Designing a minibinder against an RNA helicase from Bacillota

The target is an RNA helicase from Bacillota, possibly a single domain of it, with this sequence: MKRLKIMLDFISGPLWKDVFDTQKKELVTGIEVVDNDEYLQKINEEIQALYSFYYKINYNNEPVYFDKKQERLDKEKMLDLLGRLIDRINEINDGSFVIDDRETERIRNL

The starting design was a 77-residue minibinder: GREEELLFMQEAAEPFEKYAEKKGNPYFKEVLEKFKKYLADDTPEAYAKAKKYLREAISIYMEEKQGEEPEEEELNQ

Co-folded model of the target and the binder:
């Protein structure tokens, strides 16, 4: 049974595209119903952009800074986006995978 | 988009190299060399590896920063 990891990181995730698709010549999750769903791709990019914005490169004489205050201020927005992502995944799940959500509880406790 | 991502990644190289020179961590330097190597390559696989090594560099930096001793102790001597 395939596992669909939901995890936030800089310029990556929440859907992790670690499998090379030789026909598309691009990296995908490897779960076809997820990779082919346009709504999931749009919300995935929105979450990724929001989370990546918390990282500041070359900020205040440091190579990188993570803005924890902004993440807390955005808590409800991120929960809404993650909720919409997960709801859509559940709508299209054909039984071929399970969700491994590593972020929603963390964000809820910010 | 990818163009904005690439600019951010390109901007990151110099600050991390300066940090690496100050700390002397050979593993961190190796990670940065791989980051720069893959960032220069124009394939989807190389781009994904560049992102992976940049994330690794960020992780090492933040872990090392948390492990630094408080500076206040030195000021009180």
């Amino acid at each position: 049974m395939k596992r669909l990891k939901i995890m936030l990181d800089f310029i990556s995730g929440p859907l992790w595209k670690d499998v090379f698709d030789t026909q598309k010549k691009e990296l995908v999750t490897g779960i076809e119903v997820v990779d082919n769903d346009e709504y999931l791709q749009k919300i995935n990019e929105e979450i990724q952009a929001l989370y990546s914005f918390y990282y500041k490169i070359n900020y205040n004489n440091e190579p990188v800074y993570f803005d924890k205050k902004q993440e807390r201020l955005d808590k409800e927005k991120m929960l809404d986006l993650l909720g919409r992502l997960i709801d859509r995944i559940n709508e299209i799940n054909d039984g071929s995978f399970v969700i491994d959500d590593r972020e929603t509880e963390r964000i809820r406790n910010l | 988009g990818r163009e904005e991502e690439l600019l951010f990644m390109q901007e990151a190289a110099e600050p991390f190299e300066k940090y690496a020179e100050k700390k002397g961590n050979p593993y961190f330097k190796e990670v940065l060399e791989k980051f720069k190597k893959y960032l220069a390559d124009d394939t989807p696989e190389a781009y994904a590896k560049a992102k992976k090594y940049l994330r690794e560099a960020i992780s090492i930096y933040m872990e090392e920063k948390q492990g630094e001793e408080p500076e206040e102790e030195e000021l009180n001597q």

All structures and binding outcomes described here were predicted by computer, and none was measured in the laboratory.

Candidate 1. Swapping Phe8 to Leu, in the binder's first helix, made predicted binding stronger. The phenylalanine had only grazed the target's Ile57, while leucine lightly touched both Ile57 and Phe10. A smaller, branched side chain may sit more comfortably between these hydrophobic residues, though such faint contacts explain little. This design became the current lead.

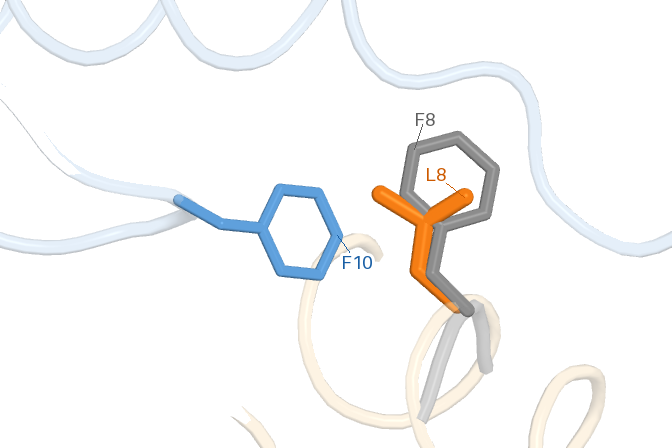
Phe8 to Leu beside the target's Phe10, with the old side chain in gray, the new one in orange and the target residue in blue. Here and below, any dashes link polar atoms that lie close in one sampled model; some don't hold up in repeat predictions, and the text doesn't count them.

Candidate 2. With Lys65 to Ala, in the third helix, the design scored about level with the current lead. The lysine's salt bridge to the target's Glu62 disappeared, and alanine made no lasting contact, while the binder's Leu8 settled against the target's Ile57. The bridge may have been worth little, as is common for charge pairs exposed to water. The lead kept Lys65.

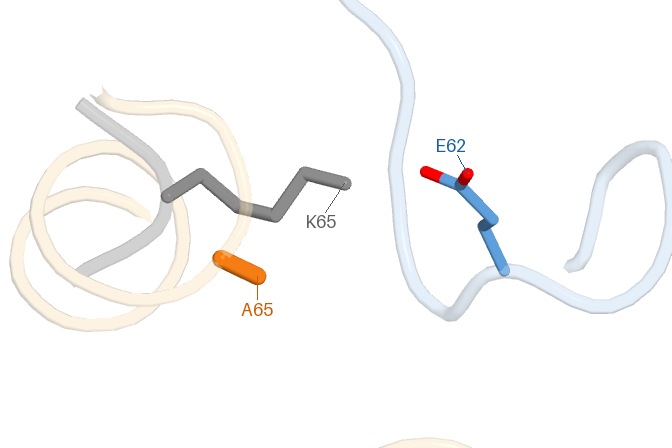
Lys65 to Ala, shown with the target's Glu62.

Candidate 3. Glu4 to Arg in the first helix, together with Ala48 to Ile in the third, gave weaker predicted binding. Neither residue at position 4 engaged the target steadily. Isoleucine rested against the target's Asp18 and Leu27, where alanine had just brushed Leu27, but the binder's Glu45 lost contact with the target's Phe20. Placing a greasy group beside a charged aspartate could be costly, although the two swaps cannot be judged separately. Both were dropped.

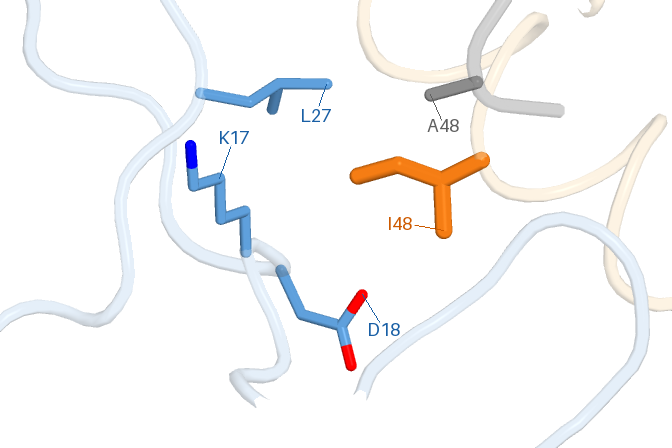
Ala48 to Ile, with the target's Lys17, Asp18 and Leu27.

Candidate 4. Changing Phe16 to Tyr, in the first helix, put the design far below the current lead. Phenylalanine had lain against the target's Pro63 and Val64, whereas tyrosine kept only Pro63, and the binder's Leu54 came away from the target's Phe10. New contacts from the binder's Glu11 and Ala48 did not compensate. Tyrosine adds only a hydroxyl, so this nonpolar spot probably lacks either the room or a hydrogen-bonding partner for it. Phe16 stayed.

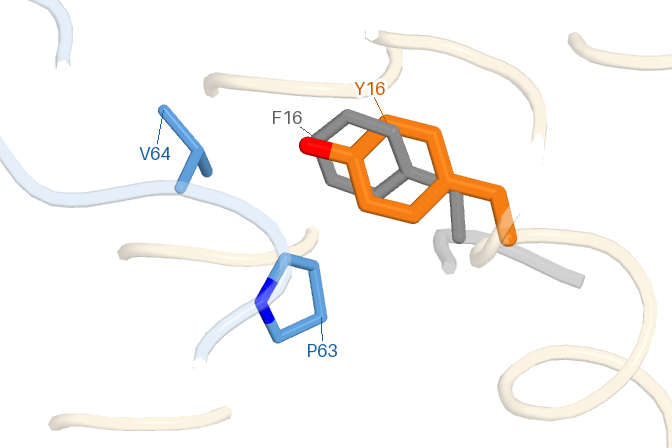
Phe16 to Tyr near the target's Pro63 and Val64.

Candidate 5. Two third-helix swaps, Lys51 to Gly and Met62 to Leu, scored below the current lead and were discarded. Lys51 had leaned on the target's Ile11 and hydrogen-bonded to its backbone, and glycine did neither. Met62 had spanned the target's Tyr55, Val64 and Phe66, but the shorter leucine reached only Val64. Either loss could account for the result, as could glycine's tendency to loosen a helix.

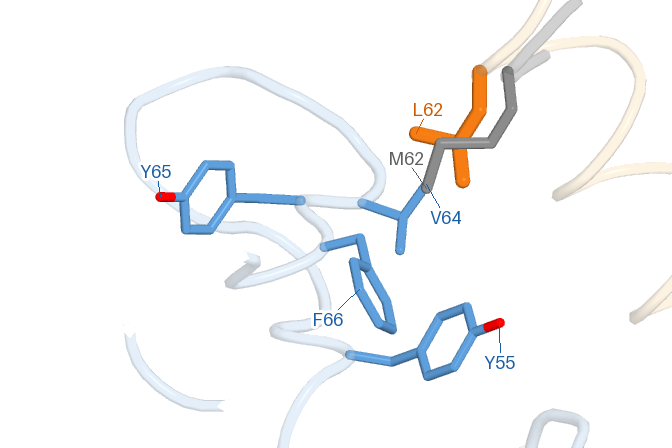
Met62 to Leu among the target's Tyr55, Val64, Tyr65 and Phe66.

Candidate 6. Predicted binding was essentially unchanged by Glu11 to Lys, in the first helix. Both side chains lay against the target's Ile57, and lysine also reached Asn58. Elsewhere the binder's Leu8 and Arg55 gained packing, while its Lys65 lost the salt bridge. Tolerance of a charge reversal suggests that the carbon stem matters more here than the tip. The swap was not kept.

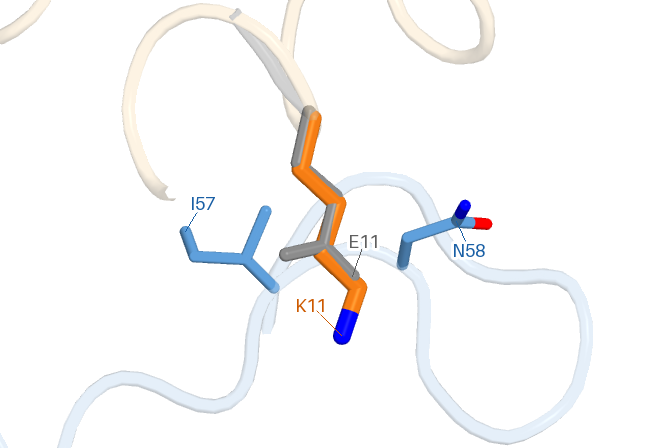
Glu11 to Lys beside the target's Ile57 and Asn58.

Candidate 7. Glu4 to Arg was paired with Glu5 to Asn, both early in the first helix, and predicted binding became much stronger. Glu4 had made no stable contact, but arginine formed a salt bridge with the target's Glu45, hydrogen-bonded to Gln48 and lay across Ala49 and Phe53. Asn5 kept the old glutamate's contact with the target's Ile11 and added hydrogen bonds to that residue's backbone and to Gln48. The backbone of the binder's Gly1 also bonded to the target's Glu45, and Leu8 nestled against the target's Ile11 and Phe53. Shedding negative charge near an acidic residue plausibly helped this end of the helix dock. Arg4 had found no partner in candidate 3, so it may depend on Asn5, but neither was tested alone. Both were carried into the new lead.

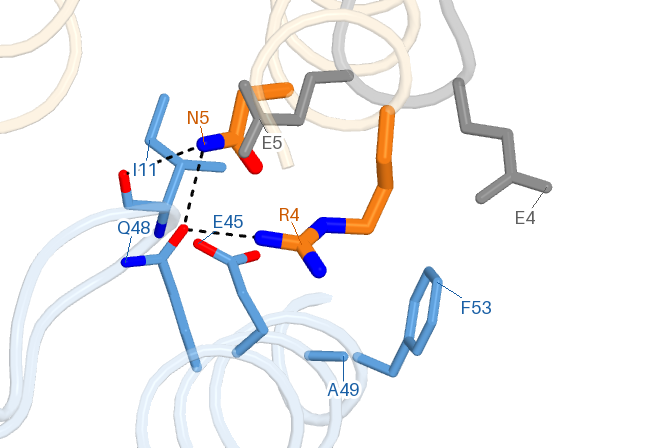
Glu4 to Arg and Glu5 to Asn, with the target's Ile11, Glu45, Gln48, Ala49 and Phe53.

Candidate 8. Swapping the binder's Glu45 to Asp and Leu54 to Pro, both in the third helix, left the design well below the current lead. Position 45 only skimmed the target before and after, and proline still touched the target's Phe10 as leucine had. However, the binder's Asn5 lost its bond to the target's Ile11 backbone, and Pro44 left the target's Phe20 and Leu27. Proline cannot donate the backbone hydrogen bond that a helix needs, which makes it the likelier cause, though this is unproven. Neither swap was retained.

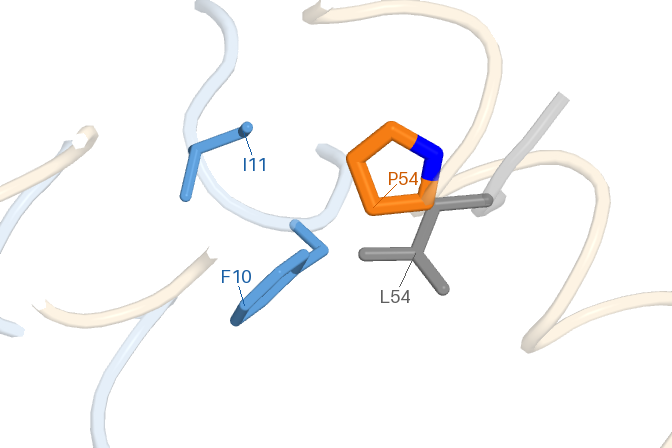
Leu54 to Pro next to the target's Phe10 and Ile11.

Candidate 9. Glu11 to Lys, now made on the updated lead, produced no real change in predicted binding. Lysine took over the glutamate's contact with the target's Ile57, while the binder's Ala12 slipped off Ile57 and its Pro44 off the target's Leu27. As in candidate 6, either charge seemed acceptable at this first-helix position, and Glu11 remained.

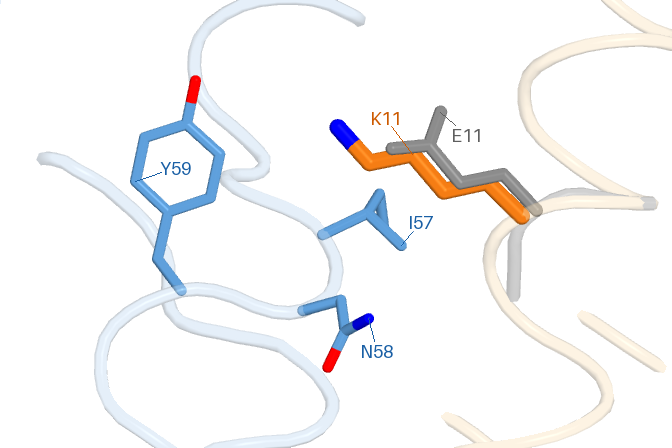
Glu11 to Lys, with the target's Ile57, Asn58 and Tyr59.

Candidate 10. A design carrying Ala48 to Phe, in the third helix, scored roughly even with the current lead. The ring turned alanine's glancing touch on the target's Leu27 into proper packing, but the binder's Pro44 lost its own contact with that leucine. One hydrophobic contact may simply have replaced another. The lead was unchanged.

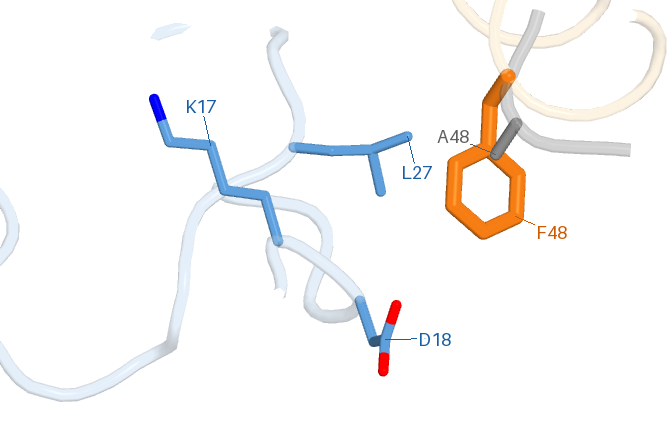
Ala48 to Phe near the target's Lys17, Asp18 and Leu27.

Candidate 11. Arg55 to Tyr and Tyr61 to Asn, both in the third helix, made predicted binding much weaker. Arginine had formed a salt bridge with the target's Asp9, hydrogen-bonded to Ser12 and rested on Trp16. Tyrosine kept a bond to Ser12 and added one to the Phe10 backbone, but lost the bridge and Trp16. Asn61 still touched the target's Pro63, yet gave up the old tyrosine's packing on Val64 and hydrogen bond to Glu62. The binder's Ile58 and Met62 also lost hydrophobic contacts. With damage at both sites, this candidate could not show which swap cost more, and both were set aside.

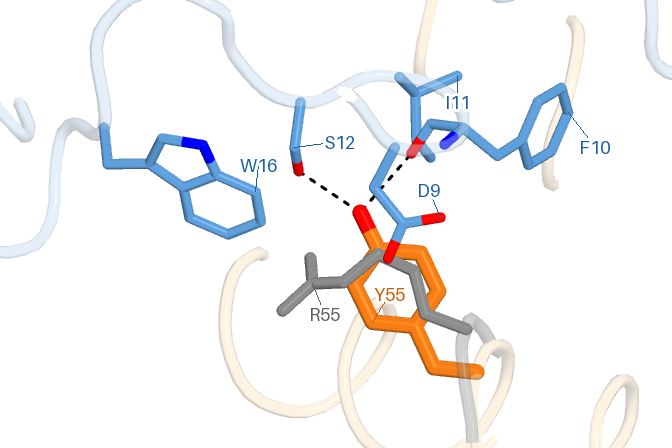
Arg55 to Tyr, with the target's Asp9, Phe10, Ile11, Ser12 and Trp16.

Candidate 12. Combining Glu11 to Gln in the first helix with Leu54 to Lys in the third scored far below the current lead. Glutamine held the target's Ile57 more loosely than glutamate had. Lys54 kept leucine's contact with the target's Phe10, bonded to its backbone and reached Ile11, while the binder's Arg4, Arg55 and Tyr61 each lost an interaction. Since position 11 had tolerated a charge reversal, the more probable cause was burying lysine's charge against a hydrophobic patch. Neither swap went forward.

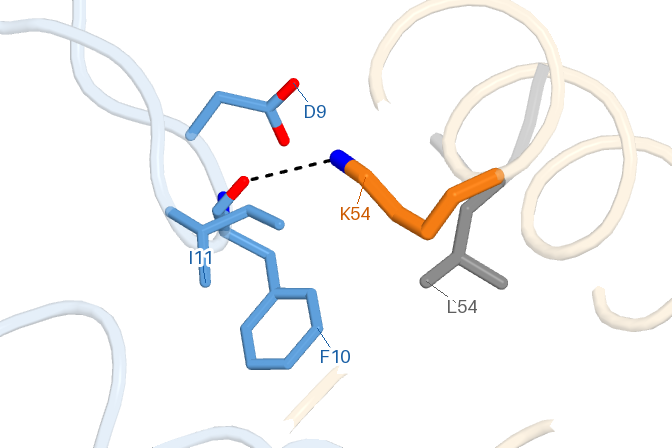
Leu54 to Lys beside the target's Asp9, Phe10 and Ile11.

Candidate 13. Pro44 to Met, at the start of the third helix, left predicted binding about where it was. Methionine preserved proline's contacts with the target's Phe20 and Leu27 and extended to Glu26. The extra reach may have buried little useful surface at this edge of the interface. Pro44 was retained.

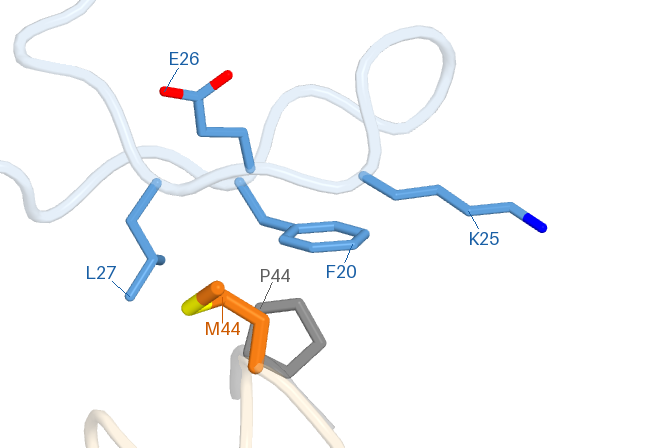
Pro44 to Met, with the target's Phe20, Lys25, Glu26 and Leu27.

Candidate 14. Ala48 to Tyr, in the third helix, scored neither clearly above nor below the current lead. Where alanine had hardly met the target's Leu27, tyrosine lay against both Glu26 and Leu27. The binder's Pro44 traded the target's Leu27 for Lys25, and its Glu11 left the target's Ile57. As with phenylalanine, a ring seemed to redistribute contacts without a net benefit, so Ala48 stayed.

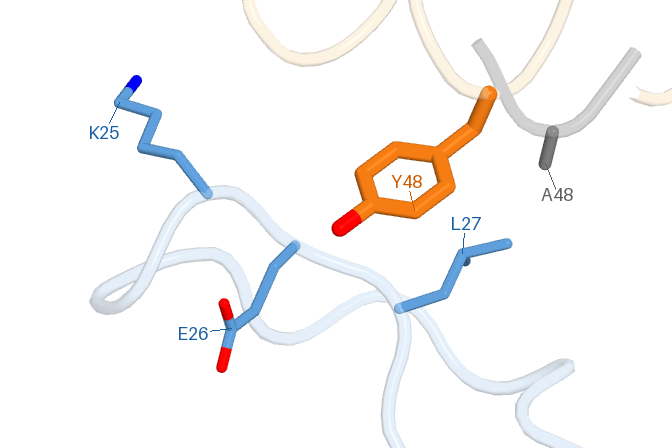
Ala48 to Tyr beside the target's Lys25, Glu26 and Leu27.

Candidate 15. Predicted binding was much weaker after swapping Met9 to Leu in the first helix. Both residues sat against the target's Ile11, so the local contact does not explain the result. The losses lay nearer the binder's N-terminus, where Gly1 and Arg4 let go of the target's Glu45 and Arg4 no longer bonded to Gln48. Branched leucine may have nudged the helix out of a position that flexible methionine allowed. The lead kept Met9.

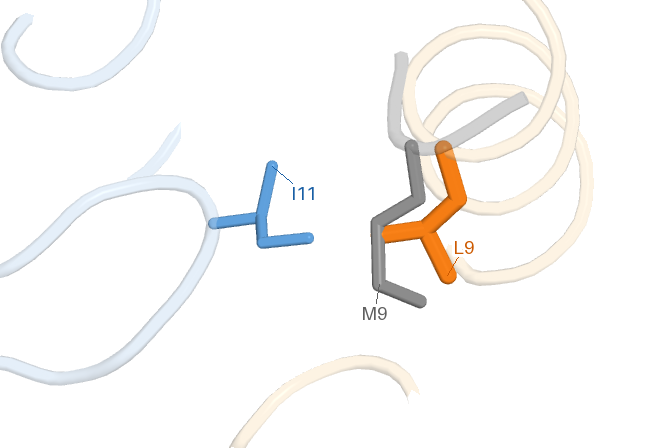
Met9 to Leu against the target's Ile11.

Candidate 16. Arg55 to Tyr, made alone in the third helix, scored far below the current lead. Tyrosine hydrogen-bonded to the target's Ser12 and Phe10 backbone and rested on Phe10 and Ile11, but arginine's salt bridge to Asp9 and contact with Trp16 were gone. The binder's Arg4, Pro44 and Ile58 lost packing too. This swap was therefore enough to cause a large drop without the change at position 61, probably because a neutral ring cannot replace a long, positive side chain beside an aspartate. It was not adopted.

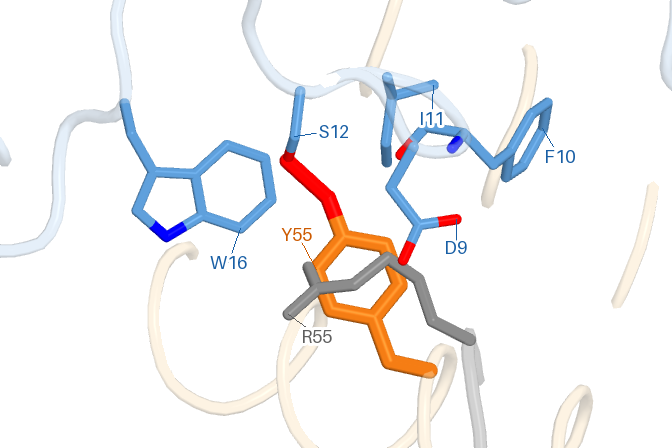
Arg55 to Tyr amid the target's Asp9, Phe10, Ile11, Ser12 and Trp16.

The best design overall was candidate 7, which carried Glu4 to Arg, Glu5 to Asn and Phe8 to Leu. Its predicted binding was far stronger than that of the starting design, and its interface was modelled with confidence.

Its sequence was: GRERNLLLMQEAAEPFEKYAEKKGNPYFKEVLEKFKKYLADDTPEAYAKAKKYLREAISIYMEEKQGEEPEEEELNQ

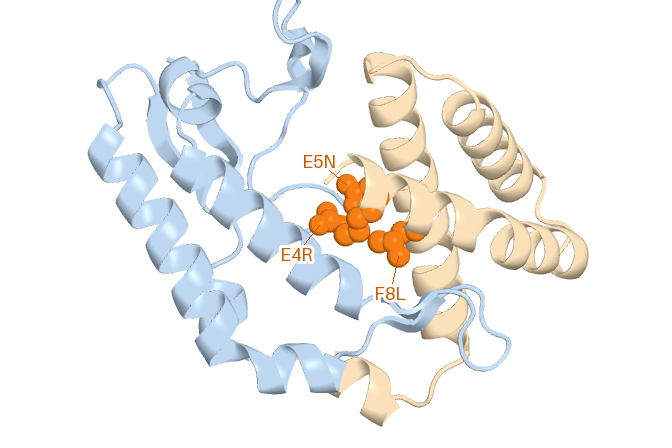
The whole final complex, with the target in pale blue, the binder in pale orange and the side chains that differ from the start as orange spheres.

Against this target, the predictions favor a binder whose first and third helices cover a hydrophobic surface and anchor it with well-placed polar contacts. On the first helix, they favor Arg4 and Asn5 as a pair, engaging the target's Glu45, Gln48 and Ile11 backbone. Behind these come leucine at position 8, flexible methionine at 9 against the target's Ile11, and phenylalanine at 16 against its Pro63 and Val64.

On the third helix, the clearest preference is for arginine at position 55, facing the target's Asp9, Ser12 and Trp16. The predictions also support a nonpolar, helix-friendly residue at 54 beside the target's Phe10, long side chains at 51 and 62, and an aromatic ring at 61, although these were changed only in pairs. Ile58, never varied, lay against the target's Phe10, Tyr55 and Val64.

Binder positions 11, 44, 48 and 65 tolerated the single swaps tried but gained nothing from them. The predictions argue against tyrosine at 16 or 55 and leucine at 9 and, less certainly, against proline or lysine at 54 and glycine at 51.